Interviewer: What surface does this binder cover?

Designer: A stretch of strands and neighbouring helices, rich in aromatic and charged side chains, on a transposase IS200-like domain-containing protein from the Patescibacteria group. All structures and binding outcomes here come from computation, not experiment.

Interviewer: The target sequence is: MGIRNIIFSEGEFYHIYNRGTDKRIIFDEKRDYLRFITLLYLCNNTEKIHINEYAKKGFNLLSLLKVQKENTLVEIGAYCLMPNHFHLLIREKVEGGISNFMQKLATAYSMYYNSKYQRTGSLFEGKFKATHVAKDNYLEYLFAYIHLNPVKLIDSKWKENGIKDKKKTKKFLENYEYSSYLDFIGKNNRIEEKILDGKNFPNYFETFEEFNKFVDEWLSFEEEK

The 63-residue minibinder starts as: MDIDDVDQEDVLEVLDAGFAAQPEAKKLKRSVTLVVKTKSGKRYRIQMSPRGILRPLEELPEQ

Co-folded model of the target and the binder:
Amino acid sequence: MGIRNIIFSEGEFYHIYNRGTDKRIIFDEKRDYLRFITLLYLCNNTEKIHINEYAKKGFNLLSLLKVQKENTLVEIGAYCLMPNHFHLLIREKVEGGISNFMQKLATAYSMYYNSKYQRTGSLFEGKFKATHVAKDNYLEYLFAYIHLNPVKLIDSKWKENGIKDKKKTKKFLENYEYSSYLDFIGKNNRIEEKILDGKNFPNYFETFEEFNKFVDEWLSFEEEK
Amino acid sequence: MDIDDVDQEDVLEVLDAGFAAQPEAKKLKRSVTLVVKTKSGKRYRIQMSPRGILRPLEELPEQ
């Protein structure tokens, strides 16, 4: 296990990401995504939660987001799960919070995945990656990047060639369950919203309309050479 | 290619270079393309739009 050399500072923002070893798929089916999403909530806690005990009792995984938490480690502003990687936008809430949270998350998910699919060895490509996001324009860019990442699942070259079908793309994003996009458009009022704690993040979007305008601007971008 | 394909040690330099080019993109009213050579020695072709959309396009071969 490698040692991360990045020092996280309390109150600062970080883009956190990792992917499967050799770019492998790490979410094979809906239940795998839901497991990771549930862990985003449960691992953000100073206390241990043994999710396997609840899952074996026939619990709906998302009902575990009703578990009370008193002491969180980080503040999650956005997330996106892709088939072979994930992105988080996180604020360090307590000293060592991000490192503790990510260790719990990666360990718990890797154990689940390896047991389910009868694997041994590392699931993720080394330690998670982190970028300190000290500037507003970087943070705003990453916020859009994270939420629009799933577009490449239906239009793999959209960042290079522009959007082929804006209506189809927005419909796809409005149905993509595995990112925080749905919580920012306010259309689903879903329990996964409890994962997010954006109070201390810059308020780029005061209204639903402002977020939609932001998304529309990104989807309407045309490359000029 | 996108930002998560950029080596972690290079990401901030890529962001810095890209956003430093945004004023020129705004002035020209079109995206600009540039090559960034980071301290690691890797070279990236990147694009910056007037609106602040940064797109890593490719990693260039070592030369």

Each mutant is compared with the parent sequence, the best binder so far. What does p.Ile3Leu/p.Asp4Met do?

Designer: Predicted affinity increases greatly, and both mutations are kept. In the binder's opening loop, Asp4 hydrogen-bonds to target His87, whereas Met4 lies against target Tyr17, Arg19, His85 and His87 and bonds through its backbone to Tyr145. Leu3 retains contact with target Tyr145 and adds Tyr141. Broader packing may explain the gain, though neither mutation can take sole credit.

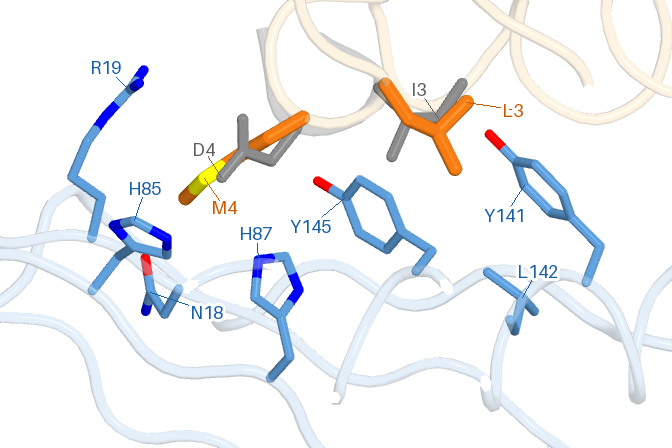
Binder p.Ile3Leu/p.Asp4Met near target His85, His87 and Tyr145, with old side chains gray, new ones orange and target residues blue. Each close-up shows one of several predicted models, with close polar atoms joined by dashes; the text counts only contacts that most of the models share.

Interviewer: What about p.Gln8Ile/p.Leu54Ile?

Designer: It ranks far lower. Gln8, in the binder's first helix, rests on target Lys129 and hydrogen-bonds to the Ala130 backbone; isoleucine cannot make that bond and only grazes the area. In the binder's third strand, Ile54 keeps the backbone bond to target Tyr141 but loses leucine's packing. The pose shifts, and either loss could matter.

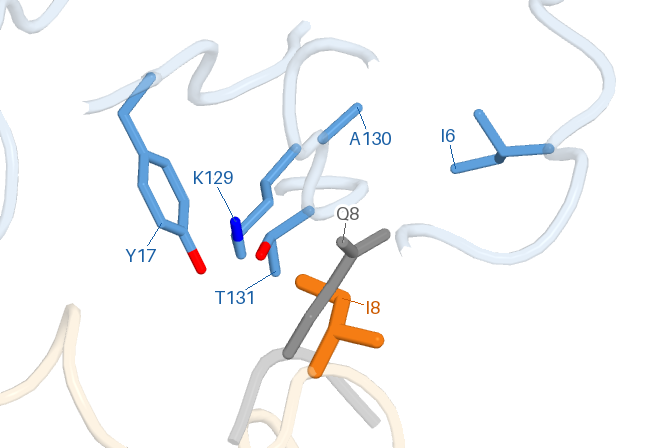
Binder p.Gln8Ile near target Lys129, Ala130 and Thr131.

Interviewer: And p.Gln8Glu/p.Leu12Arg?

Designer: This pair is expected to enhance affinity and joins the parent sequence. Glu8 preserves glutamine's contacts and adds a salt bridge to target Arg4. One helical turn along, binder position 12 trades packing on target Thr131 and Tyr138 for a hydrogen bond to His132. Either new polar contact could help.

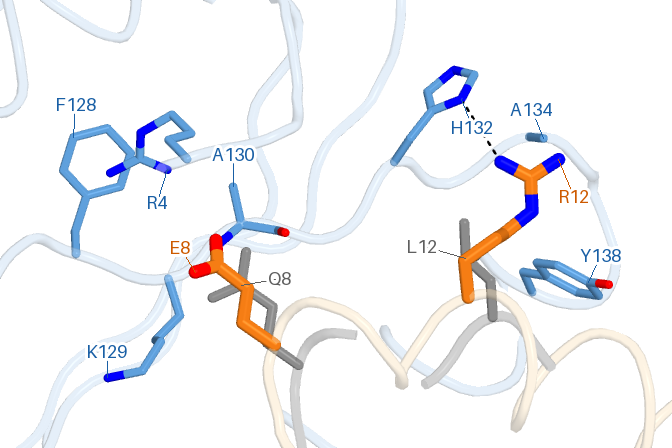
Binder p.Gln8Glu/p.Leu12Arg near target Arg4, Lys129 and His132.

Interviewer: How does p.Leu15Pro fare?

Designer: It brings a large predicted loss. Binder Leu15 lies against target Tyr138 and Tyr141, while proline reaches only Tyr138. Hydrogen bonds from binder Glu8 to target Ala130 and binder Asp16 to target Tyr138 also vanish. Proline lacks the backbone hydrogen a helix needs, so it probably distorts this one.

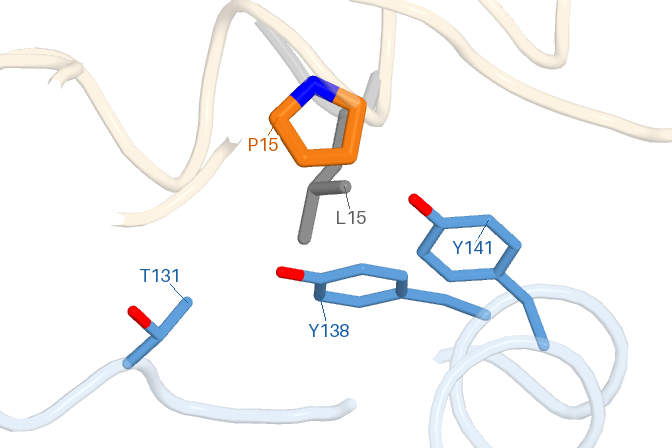
Binder p.Leu15Pro near target Tyr138 and Tyr141.

Interviewer: What happens with p.Leu3Gly/p.Phe19Gln?

Designer: Predicted affinity decreases sharply. In the parent sequence, Leu3 covers target Tyr145, and helical Phe19 covers target Asn137, Tyr138 and Tyr141. The mutant cannot be placed reliably, so its contacts are unknown, but it plausibly loses hydrophobic anchoring against those tyrosines.

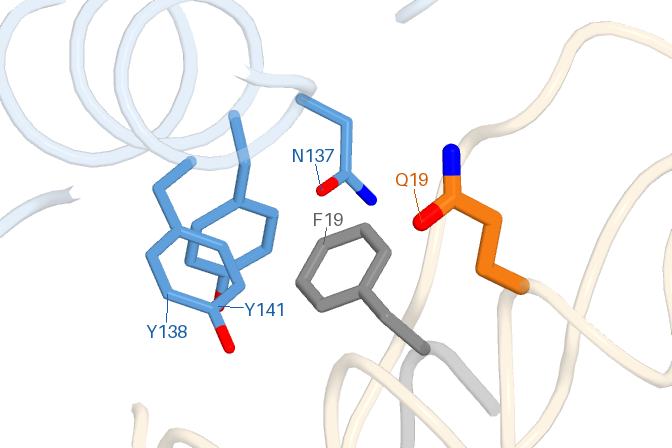
Binder p.Phe19Gln near target Asn137, Tyr138 and Tyr141.

Interviewer: And p.Arg12Glu?

Designer: That ranks far lower. Binder Arg12 hydrogen-bonds to target His132, while the glutamate mutant has no dependable pose. Another acid between binder Glu8 and Asp16 might destabilize the helix, although no contacts are available to support that.

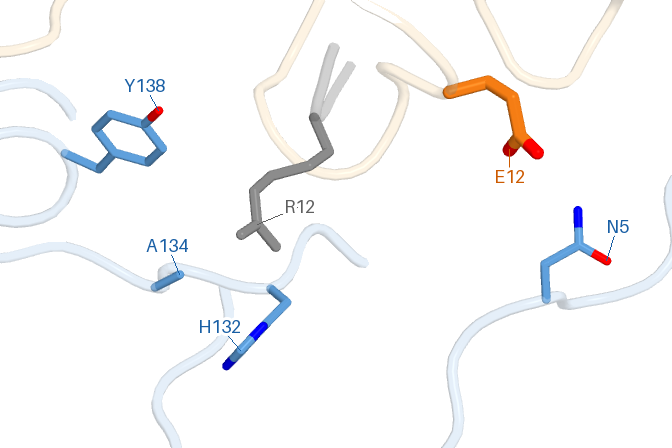
Binder p.Arg12Glu, laid onto the parent sequence's pose, near target His132 and Tyr138.

Interviewer: What does p.Ile53Leu change?

Designer: Predicted affinity holds steady, so Ile53 stays. From the binder's third strand, either side chain sits against target Trp218 and Phe221. This aromatic patch seems to accept both hydrophobic shapes.

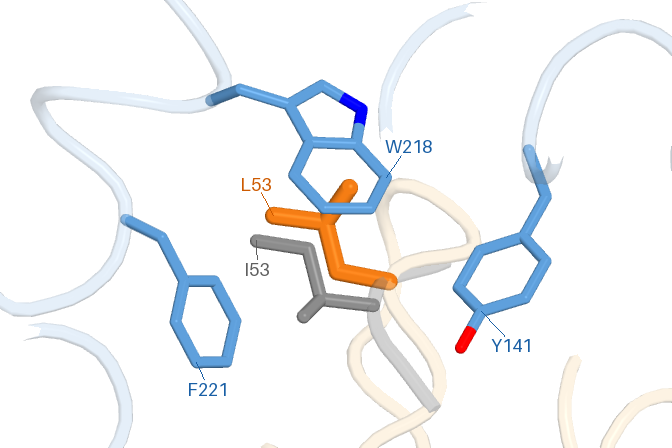
Binder p.Ile53Leu near target Trp218 and Phe221.

Interviewer: What about the reversion p.Met4Asp?

Designer: It ranks about the same, and Met4 stays. Aspartate gives up methionine's broad packing but hydrogen-bonds to target His87 and Tyr145 and forms a salt bridge with Lys152. Polar contacts apparently compensate, which cautions against crediting methionine alone for the earlier gain.

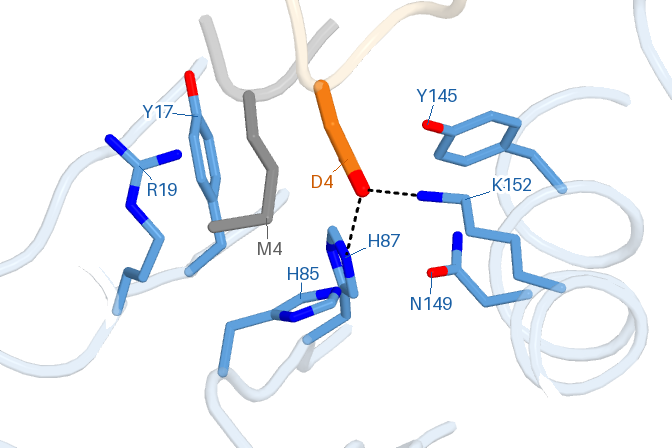
Binder p.Met4Asp near target His87, Tyr145 and Lys152.

Interviewer: How about p.Asp2Gly/p.Arg12Met?

Designer: It is expected to reduce affinity greatly. Binder Asp2 rests against and hydrogen-bonds to target Tyr145 and pairs with Lys159; glycine holds no lasting contact. Met12 exchanges the bond to target His132 for packing on Thr131 and Tyr138, and the binder sits differently. Losing the loop's acidic anchor is a plausible cause, but it is not isolated.

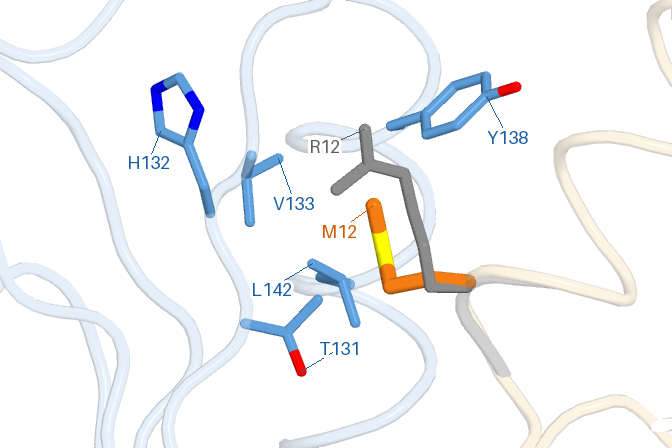
Binder p.Arg12Met, with the old binder laid onto the new pose, near target Thr131, His132 and Tyr138.

Interviewer: And p.Gly52Trp?

Designer: Predicted affinity decreases. Gly52, in the binder's third strand, only brushes target Tyr141. Tryptophan reaches target Glu140 and Phe214, but binder Arg12 loses its bond to His132. The bulky ring may nudge the binder or strain a backbone suited to glycine, outweighing the added contact.

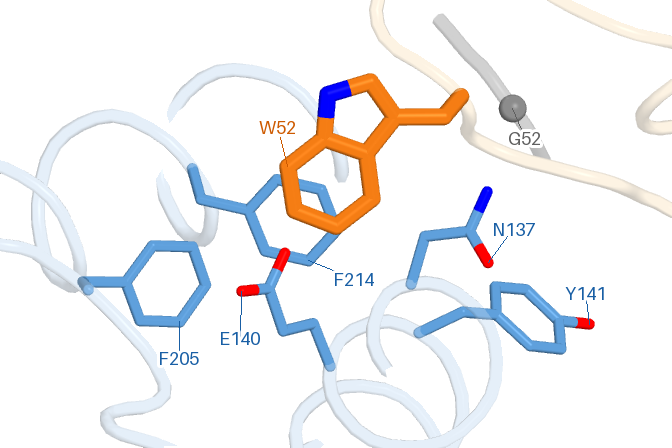
Binder p.Gly52Trp near target Glu140, Tyr141 and Phe214.

Interviewer: Where does p.Leu3Ile/p.Leu15Met land?

Designer: Roughly level with the parent sequence, so the pair is not adopted. Ile3 still touches target Tyr145, and Met15 adds target Leu142 to its contacts with Tyr138 and Tyr141, while binder Arg12 loses its His132 bond. The mutations could each be neutral, or they could cancel.

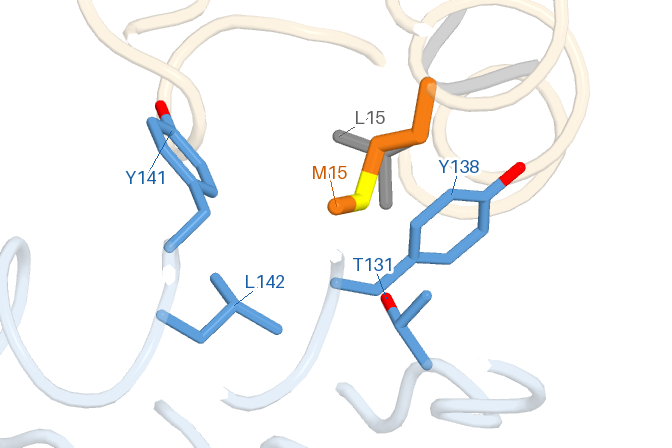
Binder p.Leu15Met near target Tyr138, Tyr141 and Leu142.

Interviewer: What of p.Met4Glu/p.Arg12Asn?

Designer: There is no clear predicted change, and neither is kept. Glu4 lies against target Tyr17 and His87, hydrogen-bonds to His85 and Tyr145, and pairs with Lys152. Asn12 bonds to the target's His132 backbone. Binder Leu3 gains a backbone bond to Tyr145 while binder Asp2 loses its hold there, so gains and losses may balance.

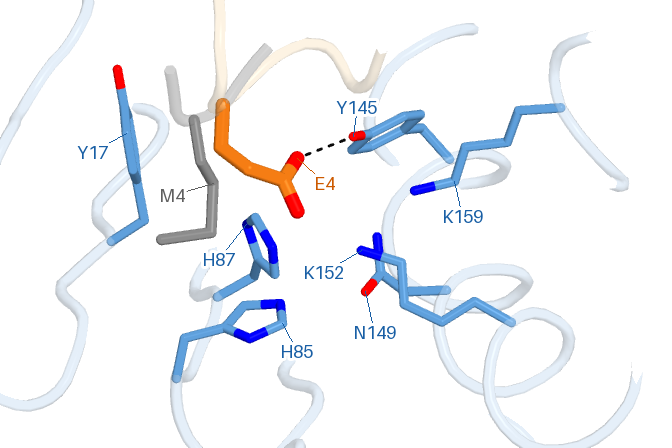
Binder p.Met4Glu near target His85, Tyr145 and Lys152.

Interviewer: And p.Arg12His/p.Arg55Asp?

Designer: This mutant ranks lower. Arg55, in the binder's third strand, hydrogen-bonds to the target's Lys159 backbone and leans on Phe221. Aspartate loses both interactions and, though touching Lys159, sits near the like charge of target Glu160. His12 still engages target His132, so position 55 is the likelier cause, though unproven.

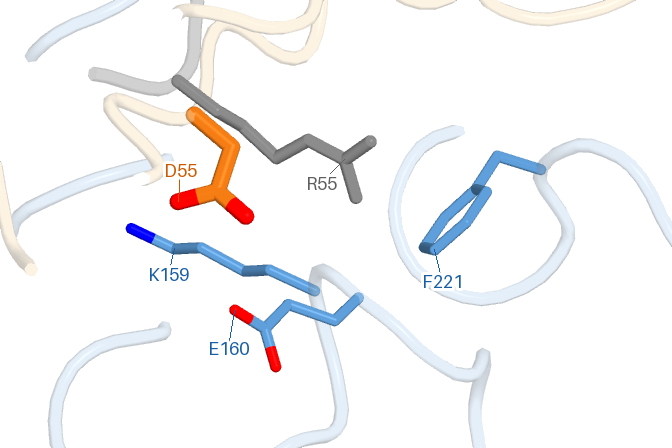
Binder p.Arg55Asp near target Lys159, Glu160 and Phe221.

Interviewer: What does p.Met4Trp do?

Designer: Predicted affinity is essentially unchanged, and methionine remains. Tryptophan covers the same target residues, Tyr17, Arg19, His85 and His87, plus Asn18. The site appears to have room for a large ring without rewarding it.

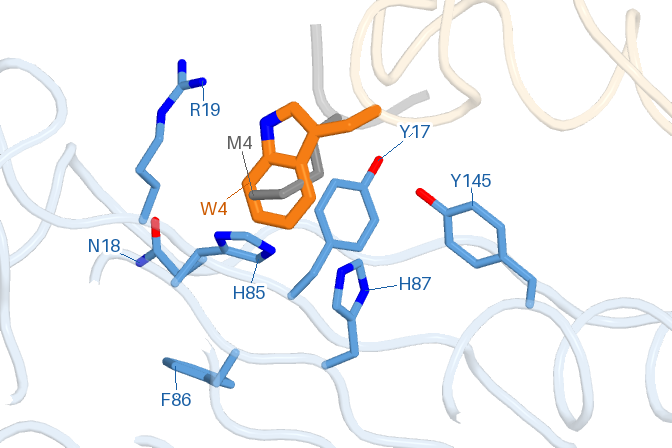
Binder p.Met4Trp near target Tyr17, Asn18, Arg19 and His87.

Interviewer: How does p.Val11Ser/p.Arg12Ile compare?

Designer: It shows a large predicted loss. Ser11 touches target Thr131 as valine does, and Ile12 replaces the hydrogen bond to target His132 with packing on Thr131 and His132. These contacts do not explain so large a drop. Serine offers less nonpolar surface, and isoleucine suits a helix less than arginine, so either might contribute.

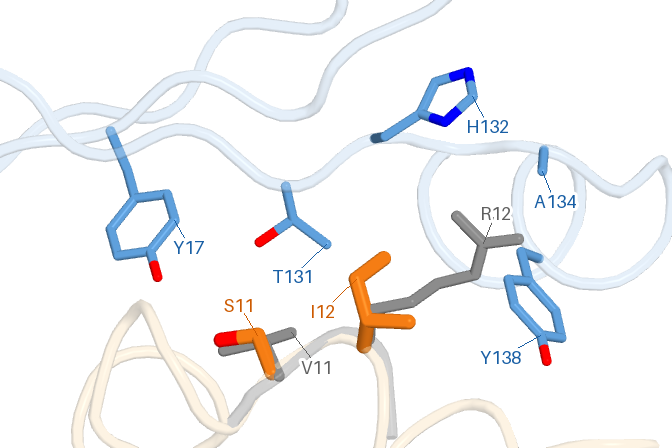
Binder p.Val11Ser/p.Arg12Ile near target Thr131 and His132.

Interviewer: And p.Leu15Met by itself?

Designer: Predicted affinity increases, and the mutation is kept. The longer, flexible methionine retains target Tyr138 and Tyr141 and reaches Leu142, probably filling this hydrophobic patch better. Binder Ile53 also gains contact with target Phe214 and Glu217, and Arg55 bonds to the target's Trp218 backbone. This suggests that p.Leu3Ile offset the benefit when the two came together.

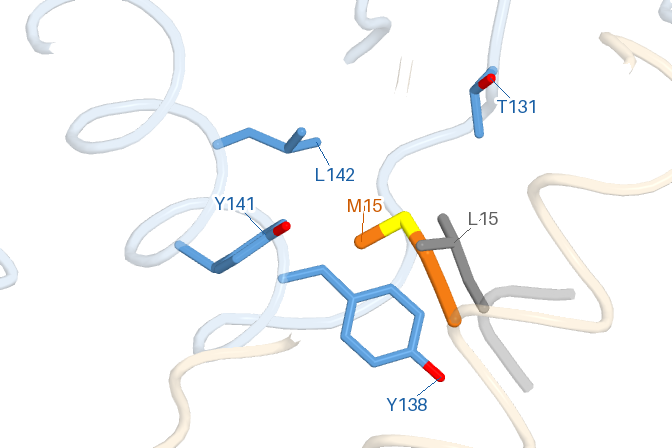
Binder p.Leu15Met near target Thr131, Tyr138, Tyr141 and Leu142.

Interviewer: Which design ranks highest overall?

Designer: The one carrying p.Ile3Leu/p.Asp4Met/p.Gln8Glu/p.Leu12Arg/p.Leu15Met, which ranks far above the start and has a confidently predicted interface. Its sequence is: MDLMDVDEEDVREVMDAGFAAQPEAKKLKRSVTLVVKTKSGKRYRIQMSPRGILRPLEELPEQ

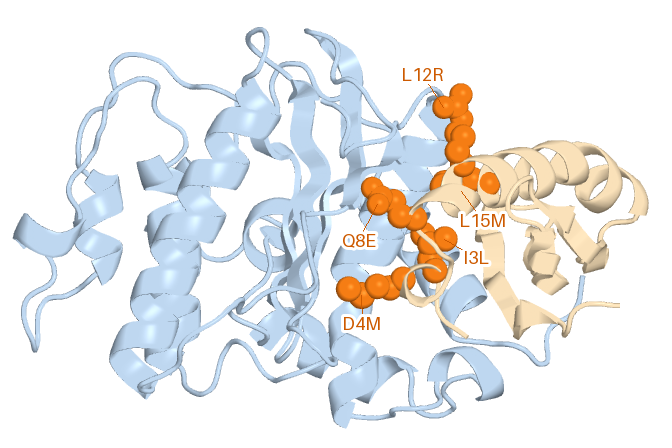
The whole final complex, with the target pale blue, the binder pale orange and side chains that differ from the start as orange spheres.

Interviewer: So what does this target want from a binder?

Designer: The predictions favor an unbroken helix presenting hydrophobic side chains, Met15 and Phe19, to target Tyr138 and Tyr141, with methionine extending to Leu142. Along that helix, they favor Glu8 bonding to the target's Ala130 backbone, Val11 against Thr131, and Arg12, although its bond to His132 is not a steady feature of the final design.

In the binder's opening loop, they favor acidic Asp2 near target Lys159 and Leu3 against Tyr145, while position 4 accepts either bulky or acidic side chains. In its third strand, they favor isoleucine or leucine at 53 against target Trp218, Leu54 on Tyr141, and Arg55 on Phe221.

They disfavor proline at binder position 15, glutamate at 12 and tryptophan at 52. On the less certain evidence of paired mutations, they also disfavor glycine at 2 or 3, isoleucine at 8 or 54, polar replacements at 11 or 19, hydrophobic residues at 12, and an acid at 55 beside target Glu160.